Target: cell division protein ZapA from Nitrososphaerota.

Target sequence: MIIQEITVNGKKFNLRLADQSIMEARRLKALYNAAYEDPESFEEVSSAISNTINQLATYVEPEVSDSDLDGVIQAIMKVVEEKSKEVAELKKPETSEKLRKEPGKAHKTRKKSKK

Starting nanobody, numbered sequentially along the chain: QVQLVESGGGLVQPGGSLRLSCAASGFTVSSTSMTWVRQAPGKGPEWIATISRDGSADYDDSTKGRFTISRDNAKNTLYLQMTSLKPEDTALYYCAKFDFTLIDDSWHVPFYRGPGTQVTVSS

This is the structural model for those sequences.
Amino acid sequence: MIIQEITVNGKKFNLRLADQSIMEARRLKALYNAAYEDPESFEEVSSAISNTINQLATYVEPEVSDSDLDGVIQAIMKVVEEKSKEVAELKKPETSEKLRKEPGKAHKTRKKSKK
Amino acid sequence: QVQLVESGGGLVQPGGSLRLSCAASGFTVSSTSMTWVRQAPGKGPEWIATISRDGSADYDDSTKGRFTISRDNAKNTLYLQMTSLKPEDTALYYCAKFDFTLIDDSWHVPFYRGPGTQVTVSS
């Protein structure tokens, strides 16, 4: 769970983002990309965006007003994007950066994709 | 009635610069986040940048440092300043916004965009 304070329009909001919330924020980014295309799918995409935003808003305290919602949603997406980059860095296959003190026979790195 | 009309596109050489404009009517550009998007032939749409209500900006990594989103609230106009243009930047560029309306405790989020302005980067 991510717990983070954000400031939107001079007001403070607390985000409580569980793994499901993070998945919904990523889905919202995909839905925004779909909405940028021609409007042939607009009705379904717009409905999906609305449903996703209603879910995301429940993870924010205090309740978000009309004038603050846009900024709060953008802040949520930014937080999730930053967290996703951190997770991607941790998933890189590295056995430890500090254990290569000796240039002897390294652990058989099958690939150069270490550190 | 919400309207967005882009302008400022054209043919430019690699390394050149352009400033795109998005004239808005029916709402105030500072009342909502505003976004620039582009679509090249044979590719899907690509988000470029968003400027939030408070004026803070966020950029896609591919254009970060070369493109700058801004607005002029007195003219109700959104801008995209592009520099160090590359052939890969050739695309139709749109400005866009989502609107946020609360009806019976449920958010309704319609989407608006303009017709776009063509940017072509070629020798």
């Amino acid at each position: 769970m991510i717990i983070q304070e954000i400031t939107v329009n001079g007001k403070k909001f607390n985000l409580r983002l569980a793994d499901q919330s993070i998945m919904e924020a990523r889905r919202l980014k995909a839905l925004y990309n779909a909405a940028y295309e021609d409007p042939e799918s607009f009705e379904e995409v717009s409905s999906a965006i609305s449903n996703t935003i209603n879910q995301l808003a429940t993870y924010v305290e205090p309740e978000v007003s009309d004038s603050d919602l846009d900024g709060v949603i953008q802040a949520i997406m930014k937080v999730v994007e930053e967290k996703s980059k951190e997770v991607a860095e941790l998933k890189k296959p590295e056995t430890s950066e500090k254990l290569r003190k000796e240039p002897g026979k390294a652990h058989k790195t099958r690939k150069k994709s270490k550190k | 009635q919400v309207q967005l009309v882009e302008s400022g596109g054209g043919l430019v050489q690699p390394g050149g610069s352009l400033r795109l404009s998005c004239a808005a009517s029916g709402f105030t550009v500072s009342s909502t986040s505003m976004t620039w998007v582009r679509q090249a032939p044979g590719k899907g749409p690509e988000w470029i940048a968003t400027i939030s209500r408070d004026g803070s900006a966020d950029y896609d990594d591919s254009t970060k440092g070369r493109f700058t989103i801004s607005r002029d609230n007195a003219k109700n106009t959104l801008y995209l300043q592009m520099t160090s243009l590359k052939p890969e930047d050739t695309a139709l560029y749109y400005c866009a916004k989502f609107d946020f309306t609360l009806i019976d405790d449920s958010w309704h989020v319609p989407f608006y965009r303009g017709p776009g302005t063509q940017v072509t980067v070629s020798s």

The structures and binding effects described here may be plausible, but all are computed, not measured.

What happens when the starting nanobody takes S52I and D58Y in CDR2?

Prediction: This candidate is far more likely to bind, by the model. Binder S52 only grazes target Q74, and D58 has no stable partner. Now I52 rests against target G71, and Y58 against target A75 and K78. Both add nonpolar surface that plausibly suits this helix, though their contributions cannot be separated. The candidate becomes the template, the design that further candidates are made from and compared with.

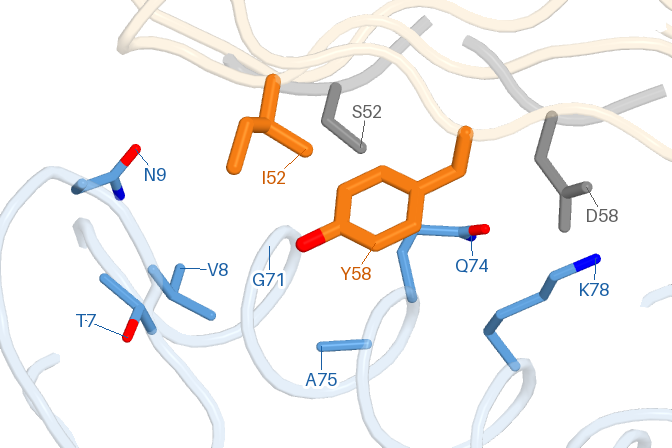
S52I and D58Y beside target G71, Q74, A75 and K78, with old side chains gray, new ones orange and target residues blue. In every panel, a dashed line is a polar contact in that particular model; some don't hold up in repeat predictions, and the text doesn't count them.

How does R53Q in CDR2 compare with the template?

Prediction: The model makes binding far less likely. Glutamine keeps arginine's contact with target N9 and its hydrogen bond to the S67 backbone, but no longer packs against S67. Arginine's reach or charge may matter here. The template stays.

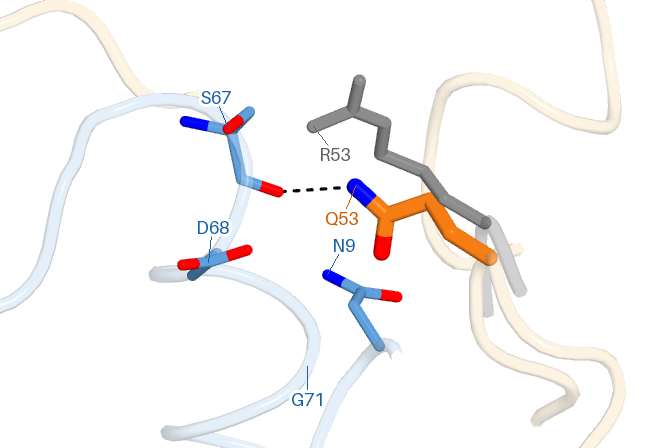
R53Q near target N9, S67 and D68.

What does W107Y do in CDR3?

Prediction: It leaves the nanobody less likely to bind in the model. Tyrosine meets target I53, N54, D66 and L69 as tryptophan does, and adds hydrogen bonds to N54 and the V64 backbone. The broader tryptophan ring seems worth more than those bonds, and is retained.

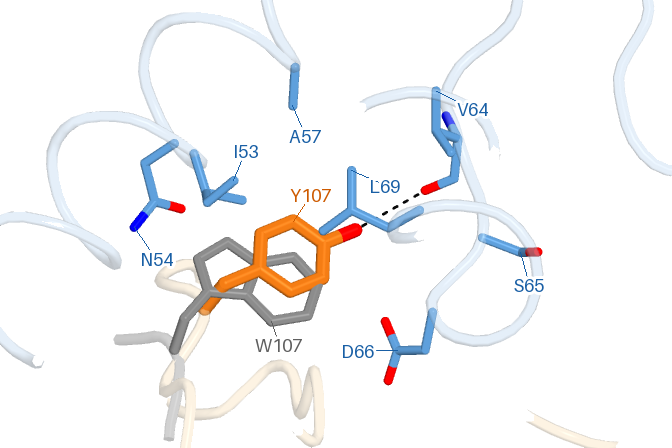
W107Y among target I53, N54, V64 and L69.

What follows from pairing Y59E in CDR2 with F98I in CDR3?

Prediction: By the model, the candidate is far less likely to bind, and is set aside. Binder position 59 has no lasting target contact either way. At 98, isoleucine keeps target Y32 and Y36 but loses A35. Removing a ring beside two tyrosines may be costly, though Y59E could also contribute.

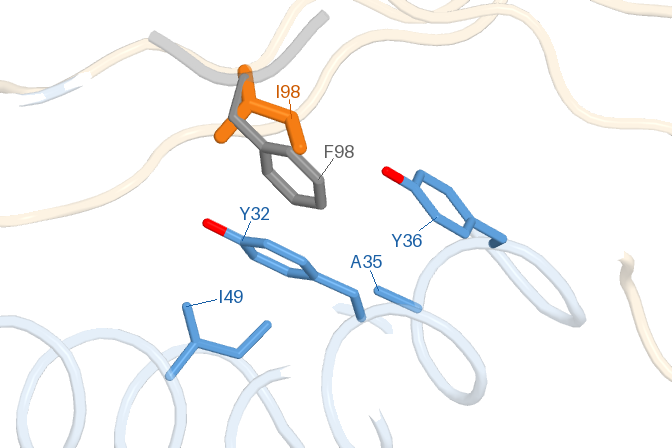
F98I beside target Y32, A35 and Y36.

Suppose T50L in CDR2 accompanies W107Y: what then?

Prediction: Binding is computed to be far less likely, and neither mutation is kept. In the template, binder T50 lies against target Q74 and binder W107 spans several target residues. The candidate has no reliable bound structure. Since W107Y alone costs less, leucine probably adds to the harm.

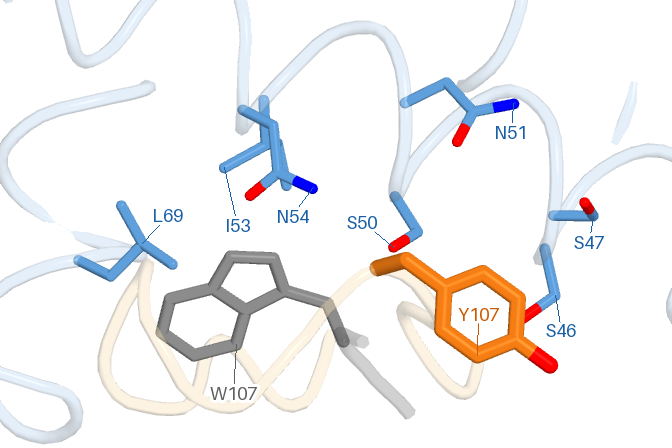
W107Y, overlaid on the template's pose, near target S50, I53, N54 and L69.

How do F98W and V109I fare together in CDR3?

Prediction: The model rates this candidate far less likely to bind, so the template stands. Tryptophan keeps phenylalanine's partners, adds target F42 and I49, and hydrogen-bonds to Y36. Isoleucine touches target S50 as well as I49. Meanwhile binder W107 loses target I53, and binder F111 loses target A35, suggesting that the added bulk displaces neighbors.

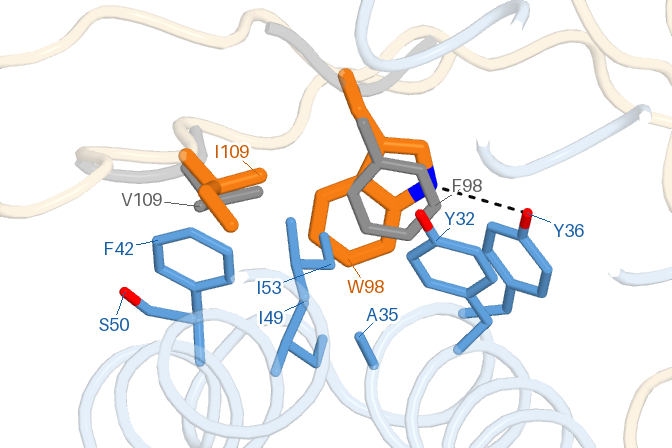
F98W and V109I near target Y36, F42, I49 and S50.

What is the effect of S33R in CDR1?

Prediction: The candidate is far less likely to bind, by the model, which cannot place it with confidence. Binder S33 hydrogen-bonds to target D70 through both backbone and side chain. Arginine offers a complementary charge, but is probably too bulky for so close a fit. Serine stays.

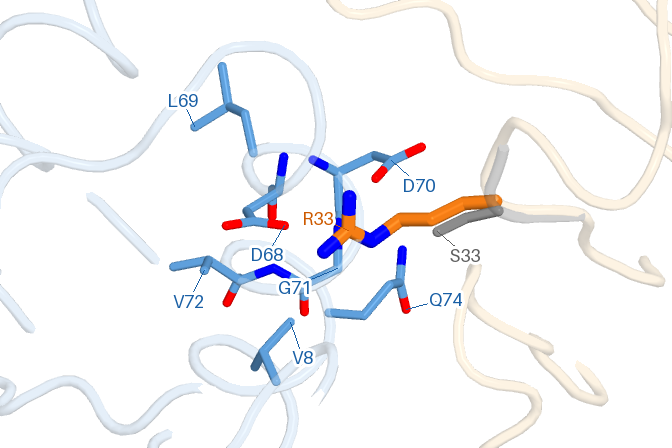
S33R, overlaid on the template's pose, near target D70 and G71.

What about V109T in CDR3?

Prediction: Modelled binding becomes far less likely, and valine is retained. Both side chains touch target I49, so the contacts alone do not explain the drop. Threonine replaces a methyl with a hydroxyl, which may be costly to bury against a nonpolar partner.

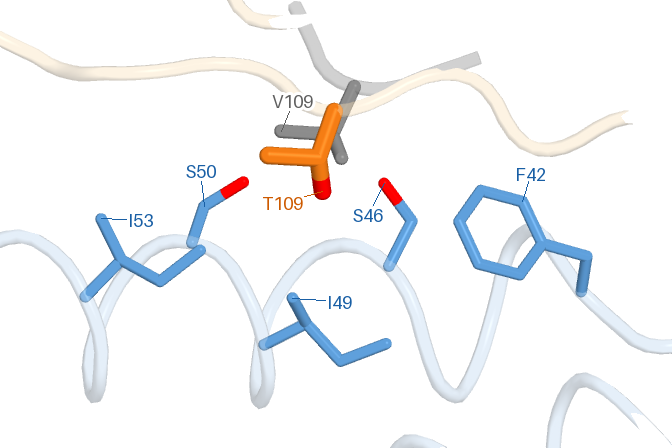
V109T near target S46, I49 and I53, with the template overlaid on the candidate's pose.

What comes of D105A in CDR3?

Prediction: The nanobody is far less likely to bind in the model, and the mutation is dropped. Binder D105 merely brushes target N54, yet the alanine candidate has no dependable placement. So light a contact does not account for the result.

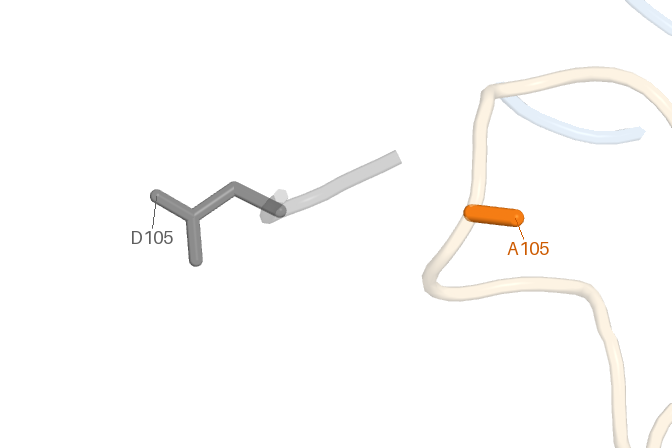
D105A, overlaid on the template's pose, with no target residue near enough to draw.

How does F98V combine with S106F in CDR3?

Prediction: Binding is less likely, by the model, and the template is unchanged. Binder S106 hardly reaches target S50, whereas F106 lies against S50, N51 and N54. Valine keeps target Y32 but gives up A35 and Y36, a loss that may outweigh the new packing.

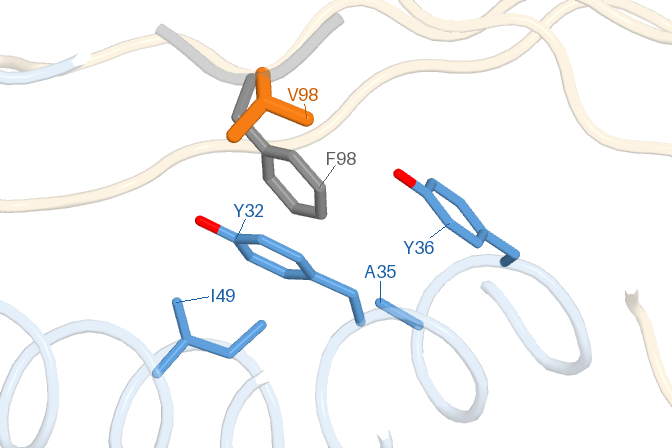
F98V near target Y32, A35 and Y36.

What does F98L do on its own?

Prediction: The model finds it far less likely to bind, with no trustworthy bound structure. Leucine is nonpolar too, so the fit against target Y32, A35 and Y36 probably depends on a flat aromatic ring. Phenylalanine remains.

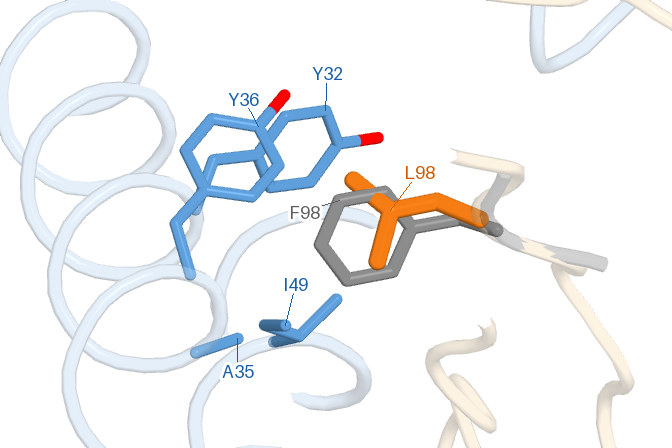
F98L, overlaid on the template's pose, beside target Y32, A35 and Y36.

How does the template respond to V109Y?

Prediction: Computed binding is far less likely, so valine stays. Binder V109 nestles against target I49, while the tyrosine candidate cannot be placed reliably. A large ring probably does not fit this space.

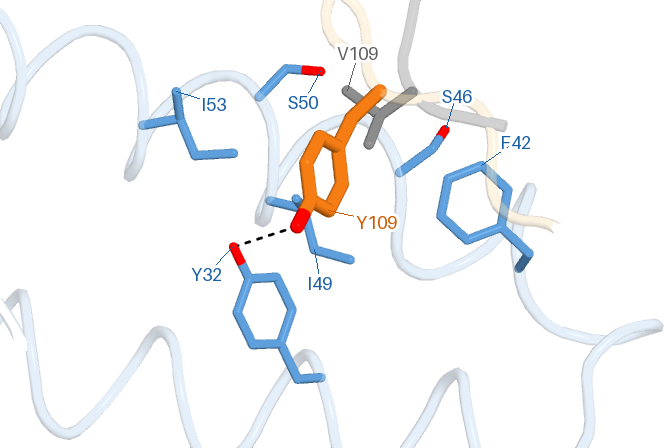
V109Y near target F42, S46 and I49.

What happens with R53T in CDR2 and F100M in CDR3?

Prediction: This candidate is far less likely to bind, by the model, and is discarded. Binder R53 meets target N9 and S67, and binder F100 covers target I53, L69, D70 and I73. With both replaced, no convincing complex emerges. Losing either the long charged chain or the ring could be responsible.

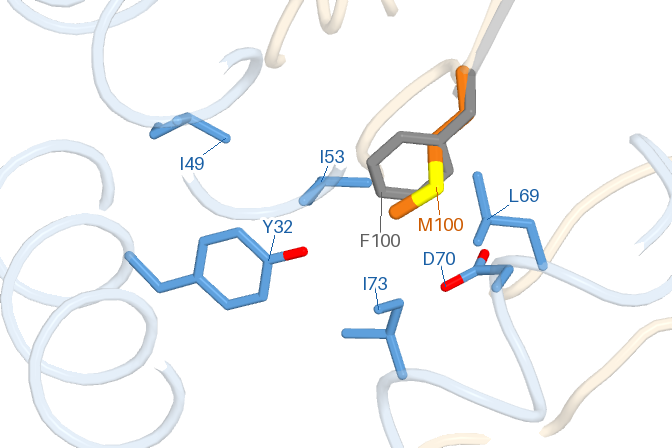
F100M near target I53, L69, D70 and I73.

What do D105G and S106R do in CDR3?

Prediction: They make the nanobody more likely to bind in the model, and both enter the template. Glycine, like aspartate, only skims target N54. Where serine grazed target S50, arginine hydrogen-bonds to target N51. That bond may help, as may glycine's backbone freedom, but neither mutation is tested alone.

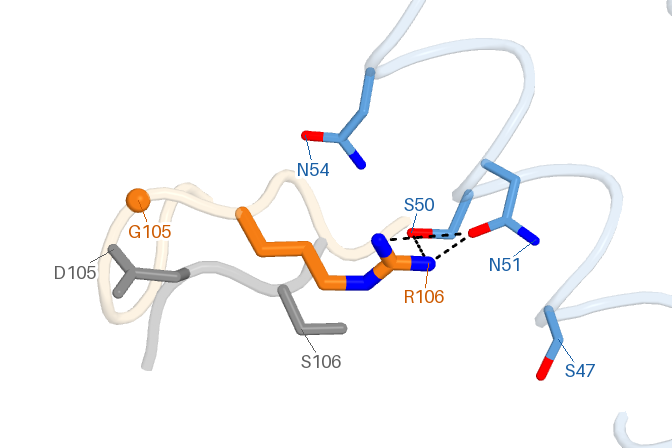
D105G and S106R near target S50, N51 and N54.

What results from D54R in CDR2 with V109I?

Prediction: By the model, binding is far less likely, and neither is adopted. Arginine loses aspartate's hydrogen bonds to target N9 and brings positive charge near target K11, which probably repels it. Isoleucine retains target I49 and I53 and gains a backbone hydrogen bond to S50. Binder T32 and S33 also lose bonds to target D70. Either mutation could contribute.

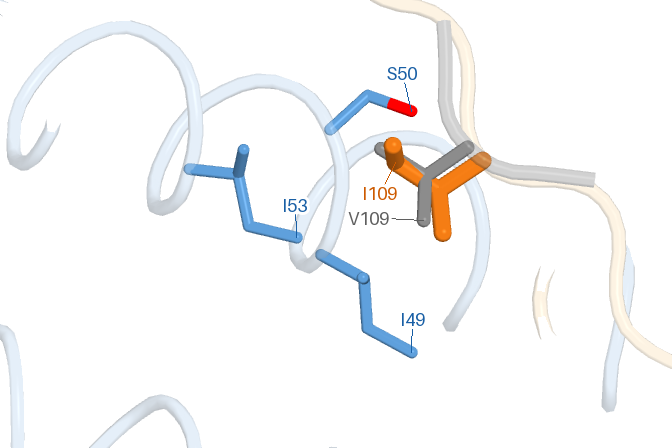
V109I beside target I49, S50 and I53.

How does P110E in CDR3 fare?

Prediction: The candidate is more likely to bind, by the model, and becomes the template. Neither proline nor glutamate does more than brush target F42. Next door, binder V109 gains target F42 and S46 and leaves I53. Removing proline's rigid ring may let the loop settle differently.

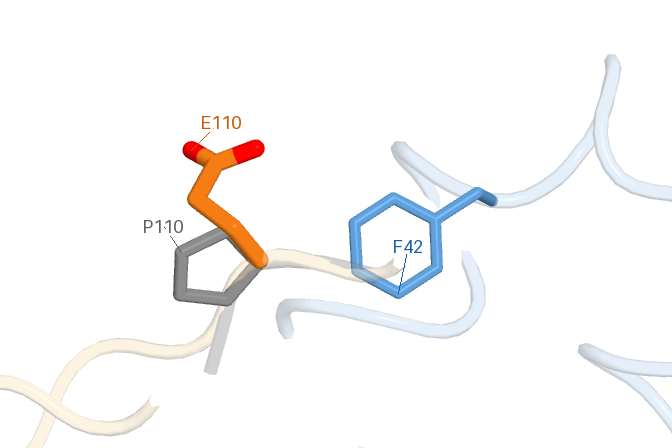
P110E near target F42.

What if R53L is paired with W107N?

Prediction: The model judges binding far less likely, and the template holds. Leucine touches target S67 but lacks the salt bridge that arginine now forms with target D68. Asparagine hydrogen-bonds to target N54 but gives up tryptophan's packing against I53, V64, S65, D66 and L69. Both losses plausibly matter.

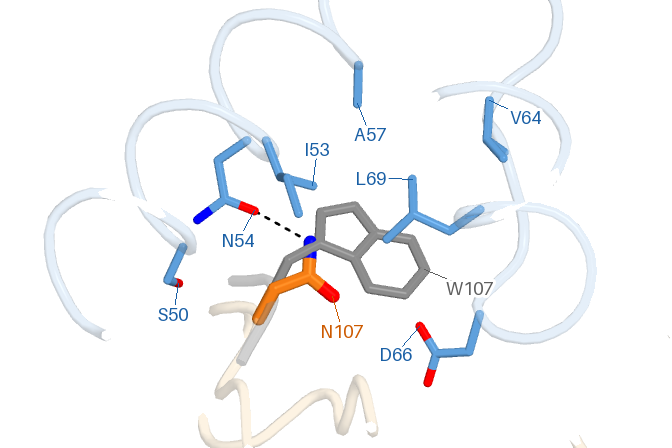
W107N near target I53, N54 and L69.

How does R53T combine with W107Y?

Prediction: The candidate is less likely to bind in the model, and is not kept. Threonine hydrogen-bonds to target N9 but loses S67 and D68. Tyrosine keeps target I53 and L69 and adds A57, but loses S65 and D66. Binder T32 and S33 also lose their hydrogen bonds to target D70, and new bonds to target K78 apparently do not compensate.

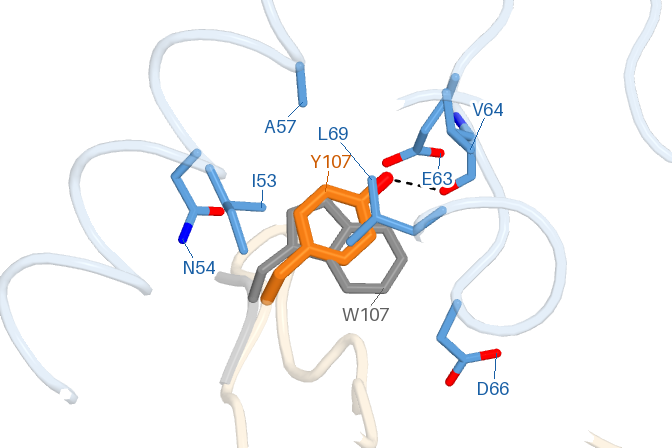
W107Y among target I53, N54, A57 and V64.

What does F98W do alone?

Prediction: The nanobody is about as likely to bind as before, by the model, so phenylalanine stays. Tryptophan keeps target Y32, A35, Y36 and F42, adding I49 and a hydrogen bond to Y36 without clear benefit. This casts suspicion on V109I in the earlier pairing, though the template has since changed.

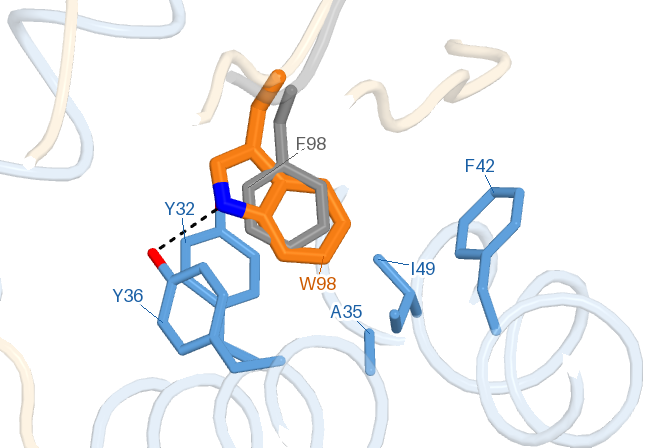
F98W beside target Y32, Y36, F42 and I49.

The best design carries S52I, D58Y, D105G, S106R and P110E, and is predicted to be far more likely to bind than the starting nanobody.

Final sequence: QVQLVESGGGLVQPGGSLRLSCAASGFTVSSTSMTWVRQAPGKGPEWIATIIRDGSAYYDDSTKGRFTISRDNAKNTLYLQMTSLKPEDTALYYCAKFDFTLIDGRWHVEFYRGPGTQVTVSS

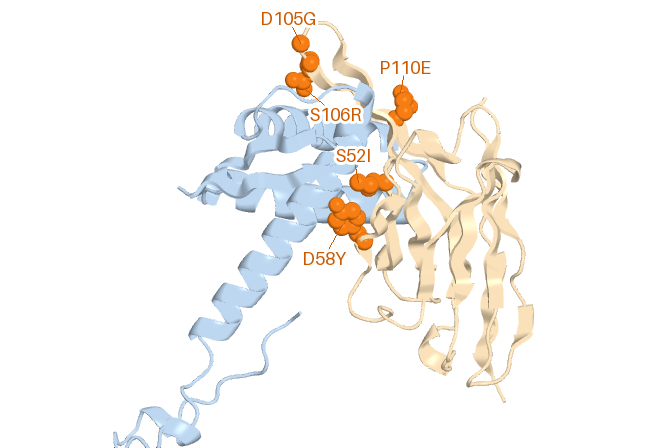
The final complex, with the target pale blue, the binder pale orange and the mutated side chains as orange spheres.

Against this target, the predictions favor aromatic CDR3 side chains: phenylalanine or tryptophan at binder 98 for target Y32 and Y36, and tryptophan at 107, probably with phenylalanine at 100, for target I53 and L69. They favor compact, nonpolar valine at binder 109, small serine at 33 for target D70, and arginine at binder 53 for target S67 and D68. The modelled gains come from binder I52 with Y58, G105 with R106, and E110.

The predictions disfavor aliphatic replacements at binder 98, smaller side chains at 53 or 107, bulk at 33, bulk or polarity at 109, alanine at 105 and, less certainly, positive charge at 54 beside target K11.